# An antibody against the strand and helix of an archaeal KEOPS subunit

A tyrosine stands near the start of a β-strand in the target, an archaeal KEOPS complex subunit. Glutamates stud that strand, and a neighbouring helix completes the site. The binder is an antibody Fv, numbered sequentially along each chain.

Target: MGEQEYEVEITHEGEEEVLRKFLAAMPNFGDNGSKIVAEISNNILRIKITAGDIKTIRSLGDKVMVAMAEIEDSL

Starting design: VH: EVQLVESGGGVVQPGGSLRLSCAASGFLFWLSSLHWVRQAPGKGLEWVSVISAAGGKTYYADSVKGRFSISRDDSKNSLYLQMNSLRTEDTALYYCAKMQRIVFKTGGKIVYSEGVWGQGTTVTVSS VL: QSVLTQPPSASGTPGQRVTISCSGSSSNIGRRSVNWYQQLPGTAPKLLIYSNNNRPSGVPDRFSGSKSGTSASLAISGLQSEDEADYYCAASERRYVMVFGGGTKLTVL

Folding the sequences together gives this model.
Amino acid sequence: MGEQEYEVEITHEGEEEVLRKFLAAMPNFGDNGSKIVAEISNNILRIKITAGDIKTIRSLGDKVMVAMAEIEDSL
Amino acid sequence: EVQLVESGGGVVQPGGSLRLSCAASGFLFWLSSLHWVRQAPGKGLEWVSVISAAGGKTYYADSVKGRFSISRDDSKNSLYLQMNSLRTEDTALYYCAKMQRIVFKTGGKIVYSEGVWGQGTTVTVSS
Amino acid sequence: QSVLTQPPSASGTPGQRVTISCSGSSSNIGRRSVNWYQQLPGTAPKLLIYSNNNRPSGVPDRFSGSKSGTSASLAISGLQSEDEADYYCAASERRYVMVFGGGTKLTVL
């Protein structure tokens, strides 16, 4: 486990009904030192990605952005 | 420091082509959607095009659709705009812009968060 | 003609409060966040307000934004001579597509 922690937070504003569709599509991921956590508060979906290295941030970020795009297309 | 630097502008005759480049630094380029926005002399801002981070989706203003092509090279942190069949009304200062808010932290400290614009590159289309 | 409608000009004297309106539709402002950009003469646009009413670091608190229905407003209190600039509202229309207002030229008398 690295001594450096990297974090990316992506926010998406919308009506709660629509945001729940985005939330349900978020990758379910959590392992040693890396995770994706998402929550809705005040009509904002916040997606937080944490990892010990940038390569993992890239991989998880790509998965999140693909999921976001798929939901956006279905609306 | 988050920076976007445009280049490749110039003077060209109608019907000609130019390729604009935008070099990025200081943020996670591959995670960002990126835009081209132009401003004709003495006029307001006009959105031109966007390329998404994931899925490789591209969108264009109706005024440039079929003539302009946006692309990106994540290995070079670079955004491009290929402009073909140029018209006099395409004369403008072209900006590269990151408009999406993405908060990036290392060791608990924010490295960047807000969007940023470059200083632009001038395209002049005249006979 | 811009998709978002702003008054072409606004003016005030130092110390006054000035507001700049931005009118859109249900497909943009009505469902999406509004940003405001300040453009000083001869410079690139600078983000002034994001997500309707948030200020980036370094933007004075005399700048504020609001949104109601399909309209947005930028307010500048305690007007100063350096606030003389062009101001643009912006919002997404759909799937990454952005629209801008026509811009408002603010003159400080």

Every structure and effect on binding described here is a computed estimate, not a measurement. Each trial edits the template, meaning the best design so far.

## The CDR-H3 strand and CDR-H2

The heavy-chain CDR-H3 pairs with the target strand through backbone hydrogen bonds. Within it, Phe104 packs against target Tyr6, Val8 and Ile54, and the first trial makes F104Y. The predicted effect on binding is strongly negative. No reliable pose emerges, but the added hydroxyl may be hard to accommodate in this largely nonpolar patch.

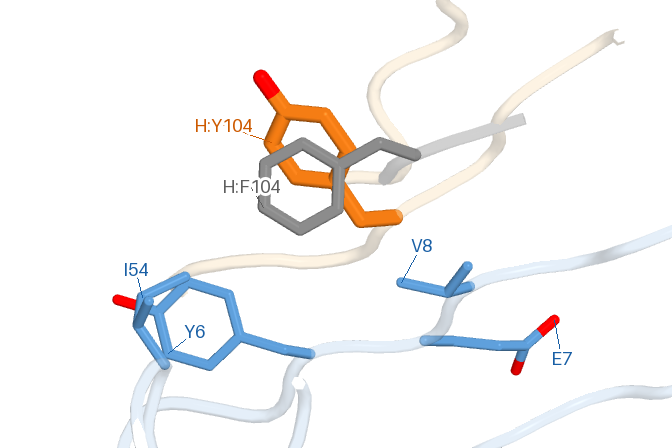
Heavy-chain F104Y near target Tyr6, Val8 and Ile54, with the old side chain gray, the new one orange and target residues blue. Each close-up shows one of several predicted models, with close polar atoms joined by dashes; a bond that most other predictions lack is treated as absent in the text.

Heavy-chain F104V comes with K105Y, which replaces a lysine that forms a salt bridge and a backbone hydrogen bond with target Glu7. If both are made, binding is likely to be much poorer. The complex cannot be placed with confidence. Losing the ring, the charge or both could be responsible.

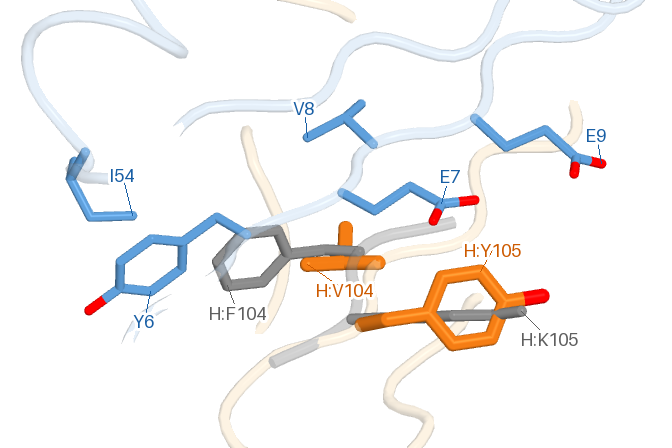
Heavy-chain F104V and K105Y near target Tyr6, Glu7, Val8 and Ile54.

Heavy-chain Lys57 forms a salt bridge with target Asp73, and heavy-chain Thr106 rests on target Tyr6. Predicted binding by the K57R/T106S variant surpasses that of the template, which it replaces. Arg57 keeps the bridge and reaches target Ala69, while Ser106 stays on Tyr6 and hydrogen-bonds to target Gln4. Either addition could help.

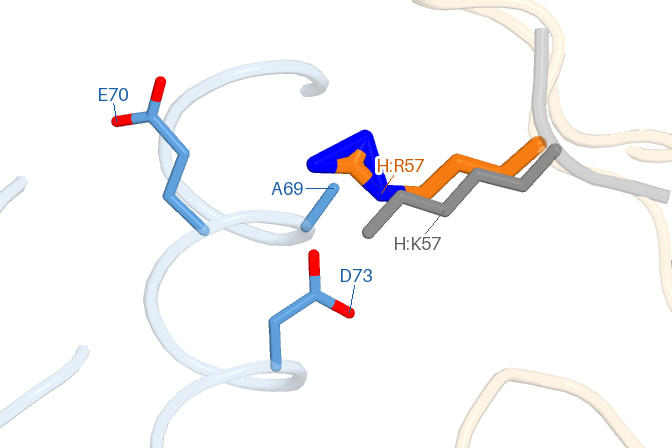
Heavy-chain K57R beside target Ala69, Glu70 and Asp73.

Heavy-chain S106V removes the hydroxyl bonded to target Gln4. With it in place, the binder is predicted to match the template, so serine stays. Valine packs on both Gln4 and Tyr6, suggesting that nonpolar contact can stand in for the hydrogen bond.

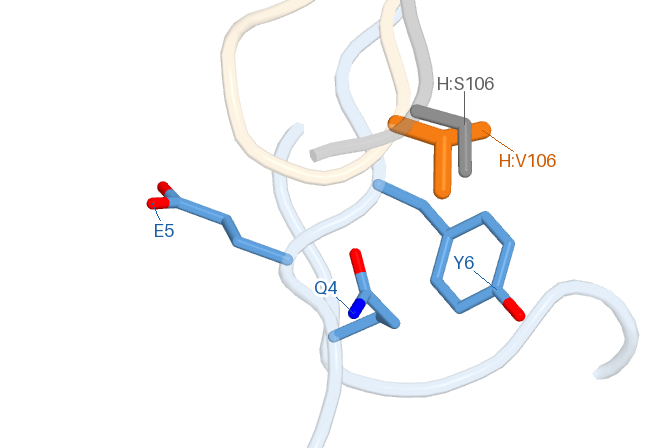
Heavy-chain S106V beside target Gln4, Glu5 and Tyr6.

Heavy-chain R57N and F104L replace the arginine paired with target Asp73 and the ring against the target strand. Their computed effect is strongly negative. Asn57 hydrogen-bonds to target Glu72 instead. Leu104 keeps target Tyr6 and Ile54 but misses Val8, as does heavy-chain Leu31. The patch may be underfilled, though the two edits cannot be separated.

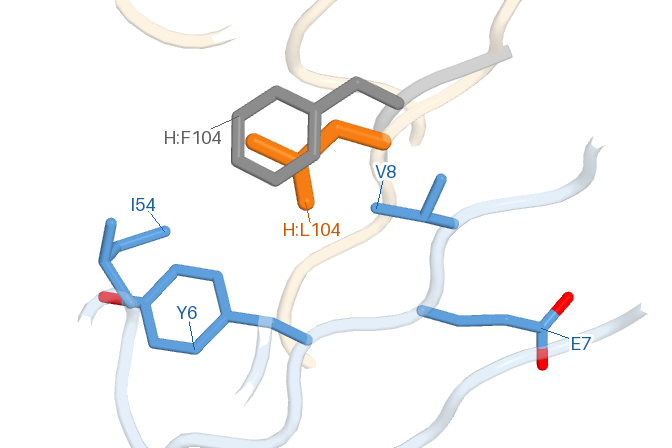
Heavy-chain F104L near target Tyr6, Val8 and Ile54.

## The loops along the helix

In CDR-H1, heavy-chain Leu28 grazes target Val8 and Ile57, while heavy-chain Trp30 lies on target Ile57 and Arg58. If L28V and W30D are made, binding is expected to be far poorer. Neither new residue holds a contact, and heavy-chain Leu31 and Ala54 leave target Met65. Aspartate finds no steady pairing with Arg58 and probably cannot replace the indole's broad surface, although L28V may contribute.

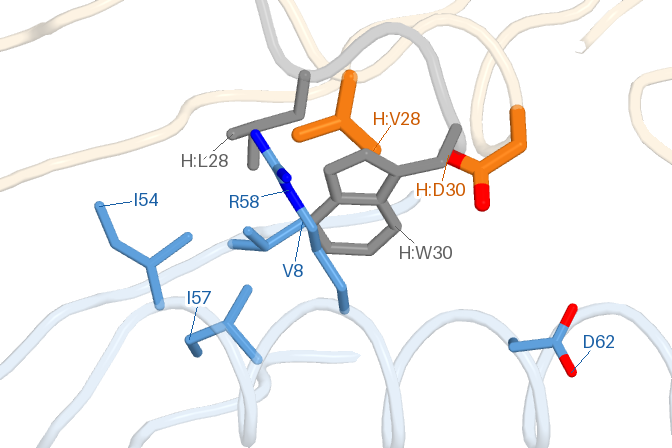
Heavy-chain L28V and W30D near target Val8, Ile54, Ile57 and Arg58.

Heavy-chain R57S shortens the side chain touching target Ala69 and Asp73. Modelled binding by this variant trails the template by a wide margin. Serine presumably reaches neither partner, but without a trustworthy pose the cause stays uncertain.

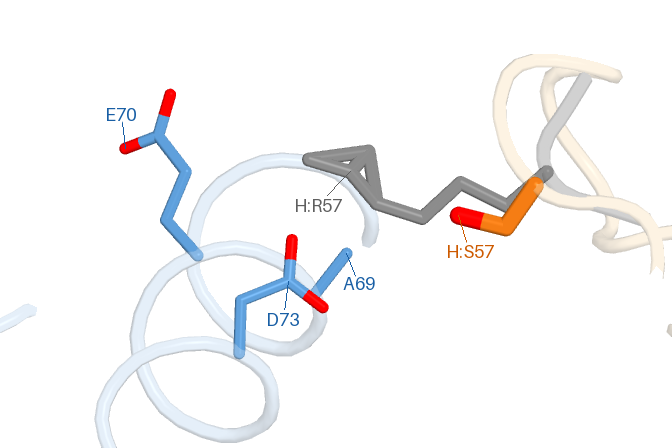
Heavy-chain R57S, laid onto the template's pose, near target Ala69, Glu70 and Asp73.

Light-chain Arg95 only brushes target Glu72 and Asp73 in this template. With R95Y in place, the binder is predicted to underperform it. Tyrosine packs on target His12, Met68 and Glu72 and hydrogen-bonds to Glu72 through the backbone, while heavy-chain Leu31 and Ala54 lose target Met65. The new contacts may not repay the loss of positive charge beside an acidic surface.

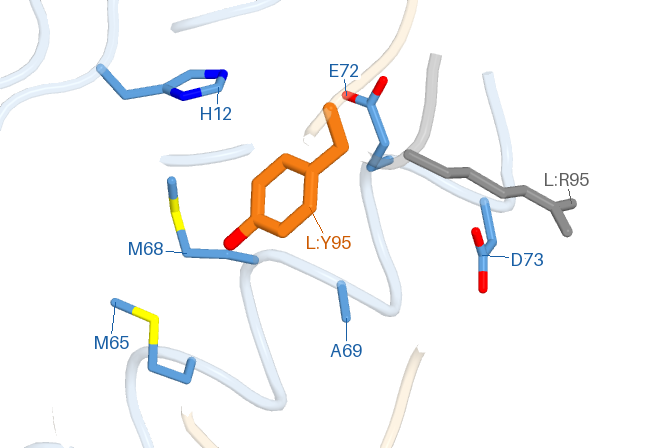
Light-chain R95Y among target His12, Met68, Glu72 and Asp73.

## The groove between strand and helix

Heavy-chain I102S alters a residue skimming target Val8 and Glu9, and F104I replaces the ring on target Tyr6, Val8 and Ile54. The predicted effect is strongly negative. Both new residues make only glancing contact with the strand, and heavy-chain Leu28 takes over from Leu31 on Val8. Together the edits probably strip away too much nonpolar surface.

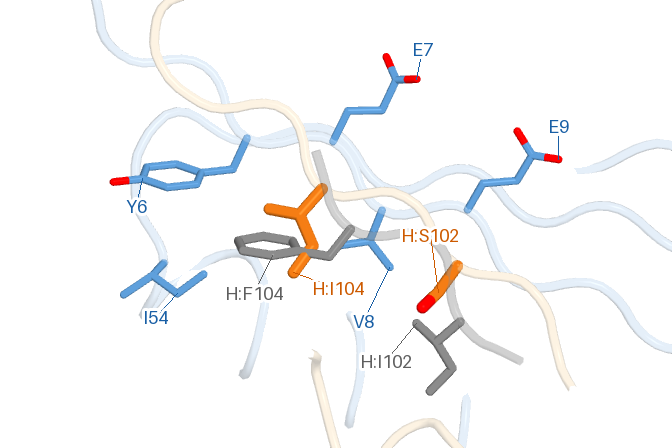
Heavy-chain I102S and F104I near target Tyr6, Val8, Glu9 and Ile54.

Heavy-chain Ser52, in CDR-H2, has no lasting contact with the target. If S52W is made, binding is likely to be better, and this variant becomes the template. The indole covers target Met68, Ala69 and Glu72, apparently filling vacant space against the helix. Light-chain Arg94 also gains a salt bridge with Glu72, and light-chain Tyr96 meets target His12.

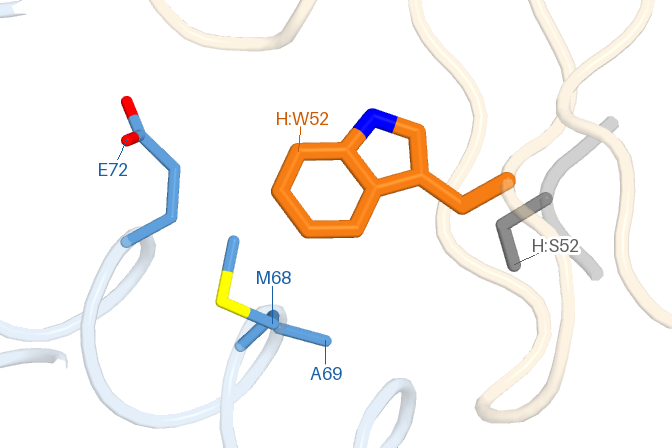
Heavy-chain S52W beside target Met68, Ala69 and Glu72.

Heavy-chain R57K and F104L revisit the residues facing target Ala69 and Asp73 and the Tyr6 patch. Computed binding by this variant falls far behind the template. Lys57 retains only the salt bridge, and Leu104 scarcely reaches target Glu7 and Val8. Since the starting design also has Lys57, the missing ring is the likelier cause.

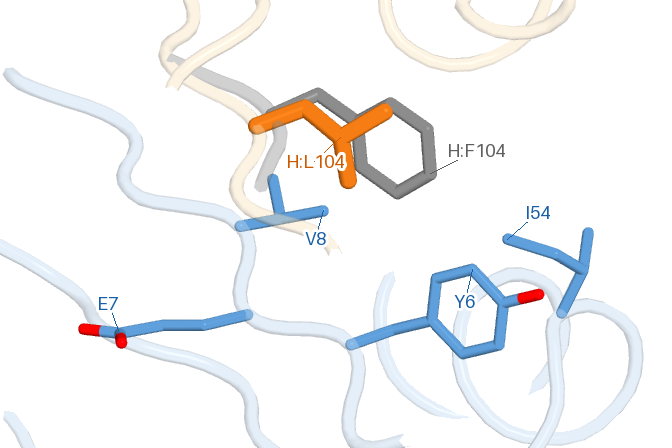
Heavy-chain F104L near target Tyr6, Glu7, Val8 and Ile54.

Light-chain Glu93 makes no steady contact with the target. With E93L in place, predicted binding matches the template, which is retained. Leucine makes none either, which probably explains the indifference, although light-chain Arg31 stops packing on target Glu15.

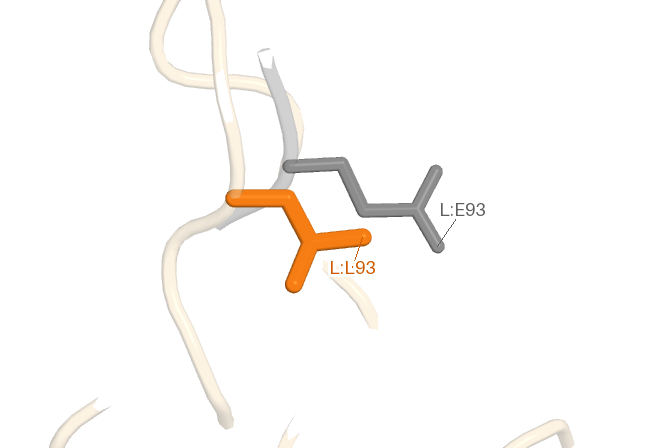
Light-chain E93L, with no target residue near enough to draw.

Heavy-chain L31Q changes a leucine nestled among target Val8, Ile10, Gly61 and Met65. Its modelled effect is strongly negative. Glutamine merely grazes target Arg58, and light-chain Tyr96 loses target His12. A polar amide seems ill suited to this hydrophobic seam.

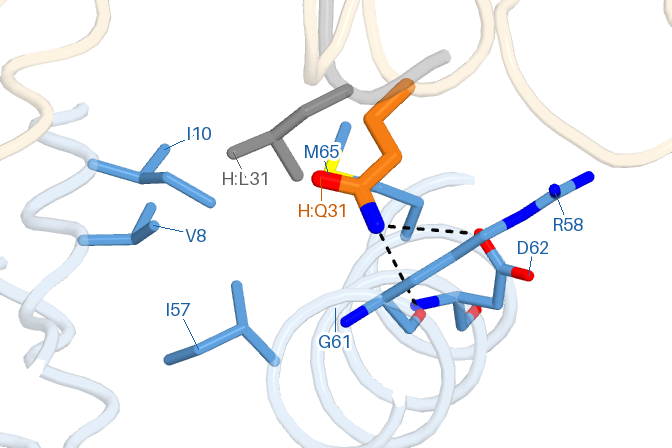
Heavy-chain L31Q near target Val8, Ile10, Arg58, Gly61 and Met65.

## The two ends of the strand and the helix rim

Heavy-chain S106V is paired with light-chain S33V, replacing serines that hydrogen-bond to target Gln4 and Glu13 respectively. If both are made, binding is expected to be comparable, and neither is kept. Val106 rests on target Tyr6, while Val33 packs on Glu13 and preserves a backbone hydrogen bond to it. Neither hydroxyl seems essential.

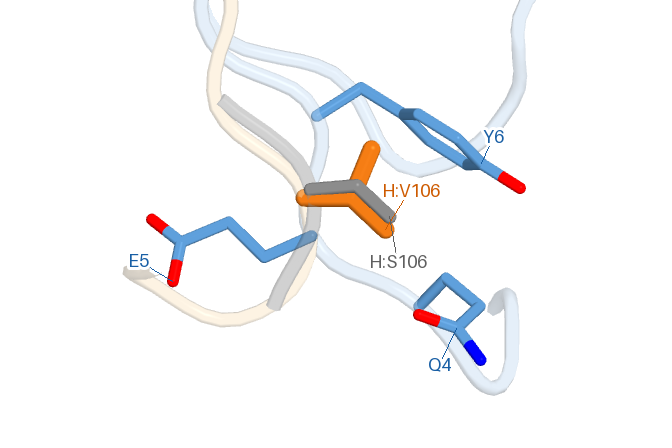
Heavy-chain S106V near target Gln4, Glu5 and Tyr6.

Heavy-chain R57P gives up the arginine on target Ala69 and Asp73, and S106V the serine on target Gln4 and Tyr6. Predicted binding by this variant surpasses the template, and both edits carry forward. Pro57 only brushes Ala69, Val106 packs on Gln4 and Tyr6, and heavy-chain Ala54 gains target Asp62. The earlier neutrality of S106V points toward proline, without isolating it. The contacts explain little, but proline may stiffen CDR-H2, and the salt bridge appears dispensable with heavy-chain Trp52 present.

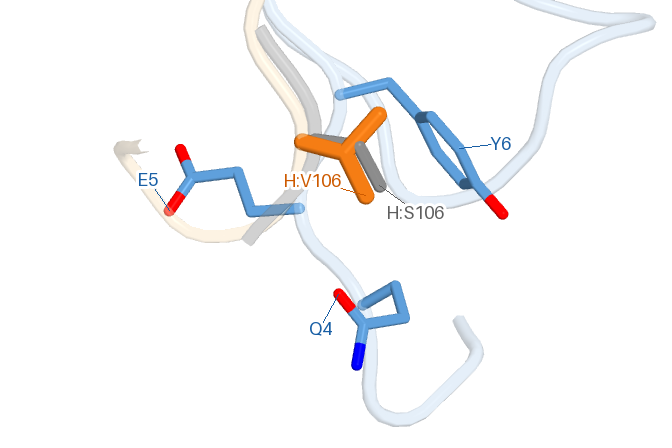
Heavy-chain S106V against target Gln4, Glu5 and Tyr6.

Heavy-chain F104I replaces the ring on the Tyr6 patch, and G107R a glycine whose backbone pairs with target Glu5. With these in place, the binder is predicted to underperform the template. Arg107 keeps the backbone bond and touches target Gln4, but Ile104 holds only target Val8. Heavy-chain Leu28 picks up target Ile54, perhaps an incomplete substitute for the ring.

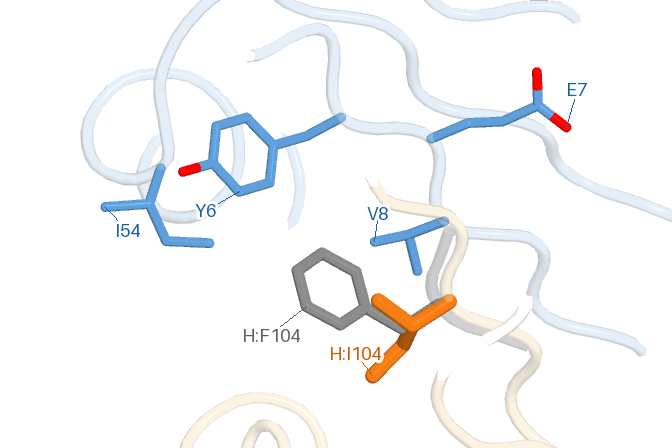
Heavy-chain F104I near target Tyr6, Val8 and Ile54.

Heavy-chain V106L enlarges the residue on target Gln4 and Tyr6, while light-chain S33V replaces the serine bonded to target Glu13. The computed effect is negative. Leu106 keeps both partners, and Val33 packs on target Glu13 and Ile44 but now has no hydrogen bond to Glu13. That loss could matter, as could leucine's weaker preference for strands.

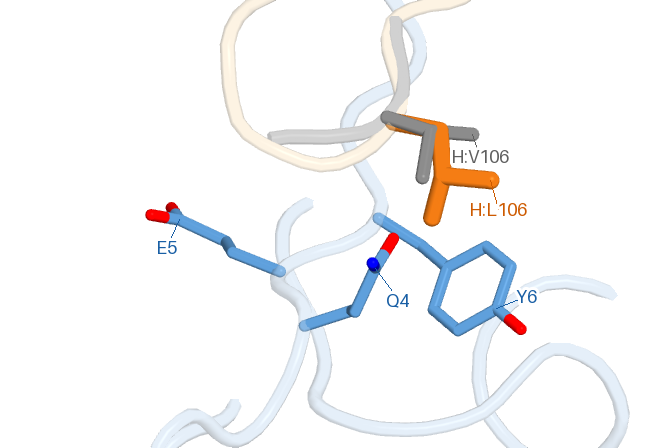
Heavy-chain V106L beside target Gln4, Glu5 and Tyr6.

## The whole interface

The best design carries heavy-chain S52W, K57P and T106V. It has a confidently modelled interface and is predicted to bind far better than the starting design.

Final design: VH: EVQLVESGGGVVQPGGSLRLSCAASGFLFWLSSLHWVRQAPGKGLEWVSVIWAAGGPTYYADSVKGRFSISRDDSKNSLYLQMNSLRTEDTALYYCAKMQRIVFKVGGKIVYSEGVWGQGTTVTVSS VL: QSVLTQPPSASGTPGQRVTISCSGSSSNIGRRSVNWYQQLPGTAPKLLIYSNNNRPSGVPDRFSGSKSGTSASLAISGLQSEDEADYYCAASERRYVMVFGGGTKLTVL

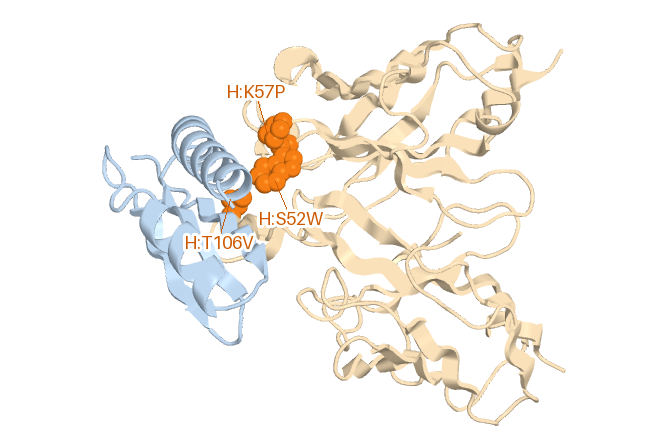
The final complex, with the target pale blue, the binder pale orange and side chains changed from the start as orange spheres.

The predictions favor a CDR-H3 whose backbone pairs with target Glu5, Glu7 and Glu9, with heavy-chain Lys105 answering the charge of Glu7. Hydrophobic side chains carry the centre: heavy-chain Phe104 on target Tyr6, Val8 and Ile54, heavy-chain Leu31 in the seam, and heavy-chain Trp30 and Trp52 along the helix.

At the margins, they favor valine or serine at heavy-chain 106, proline at heavy-chain 57 in the company of Trp52 and Val106, and light-chain arginines near the acidic rim. They disfavor a polar residue at heavy-chain 31, serine in place of arginine at heavy-chain 57, and tyrosine at light-chain 95. Every variant that replaces heavy-chain Phe104, even with tyrosine, is predicted to bind less well.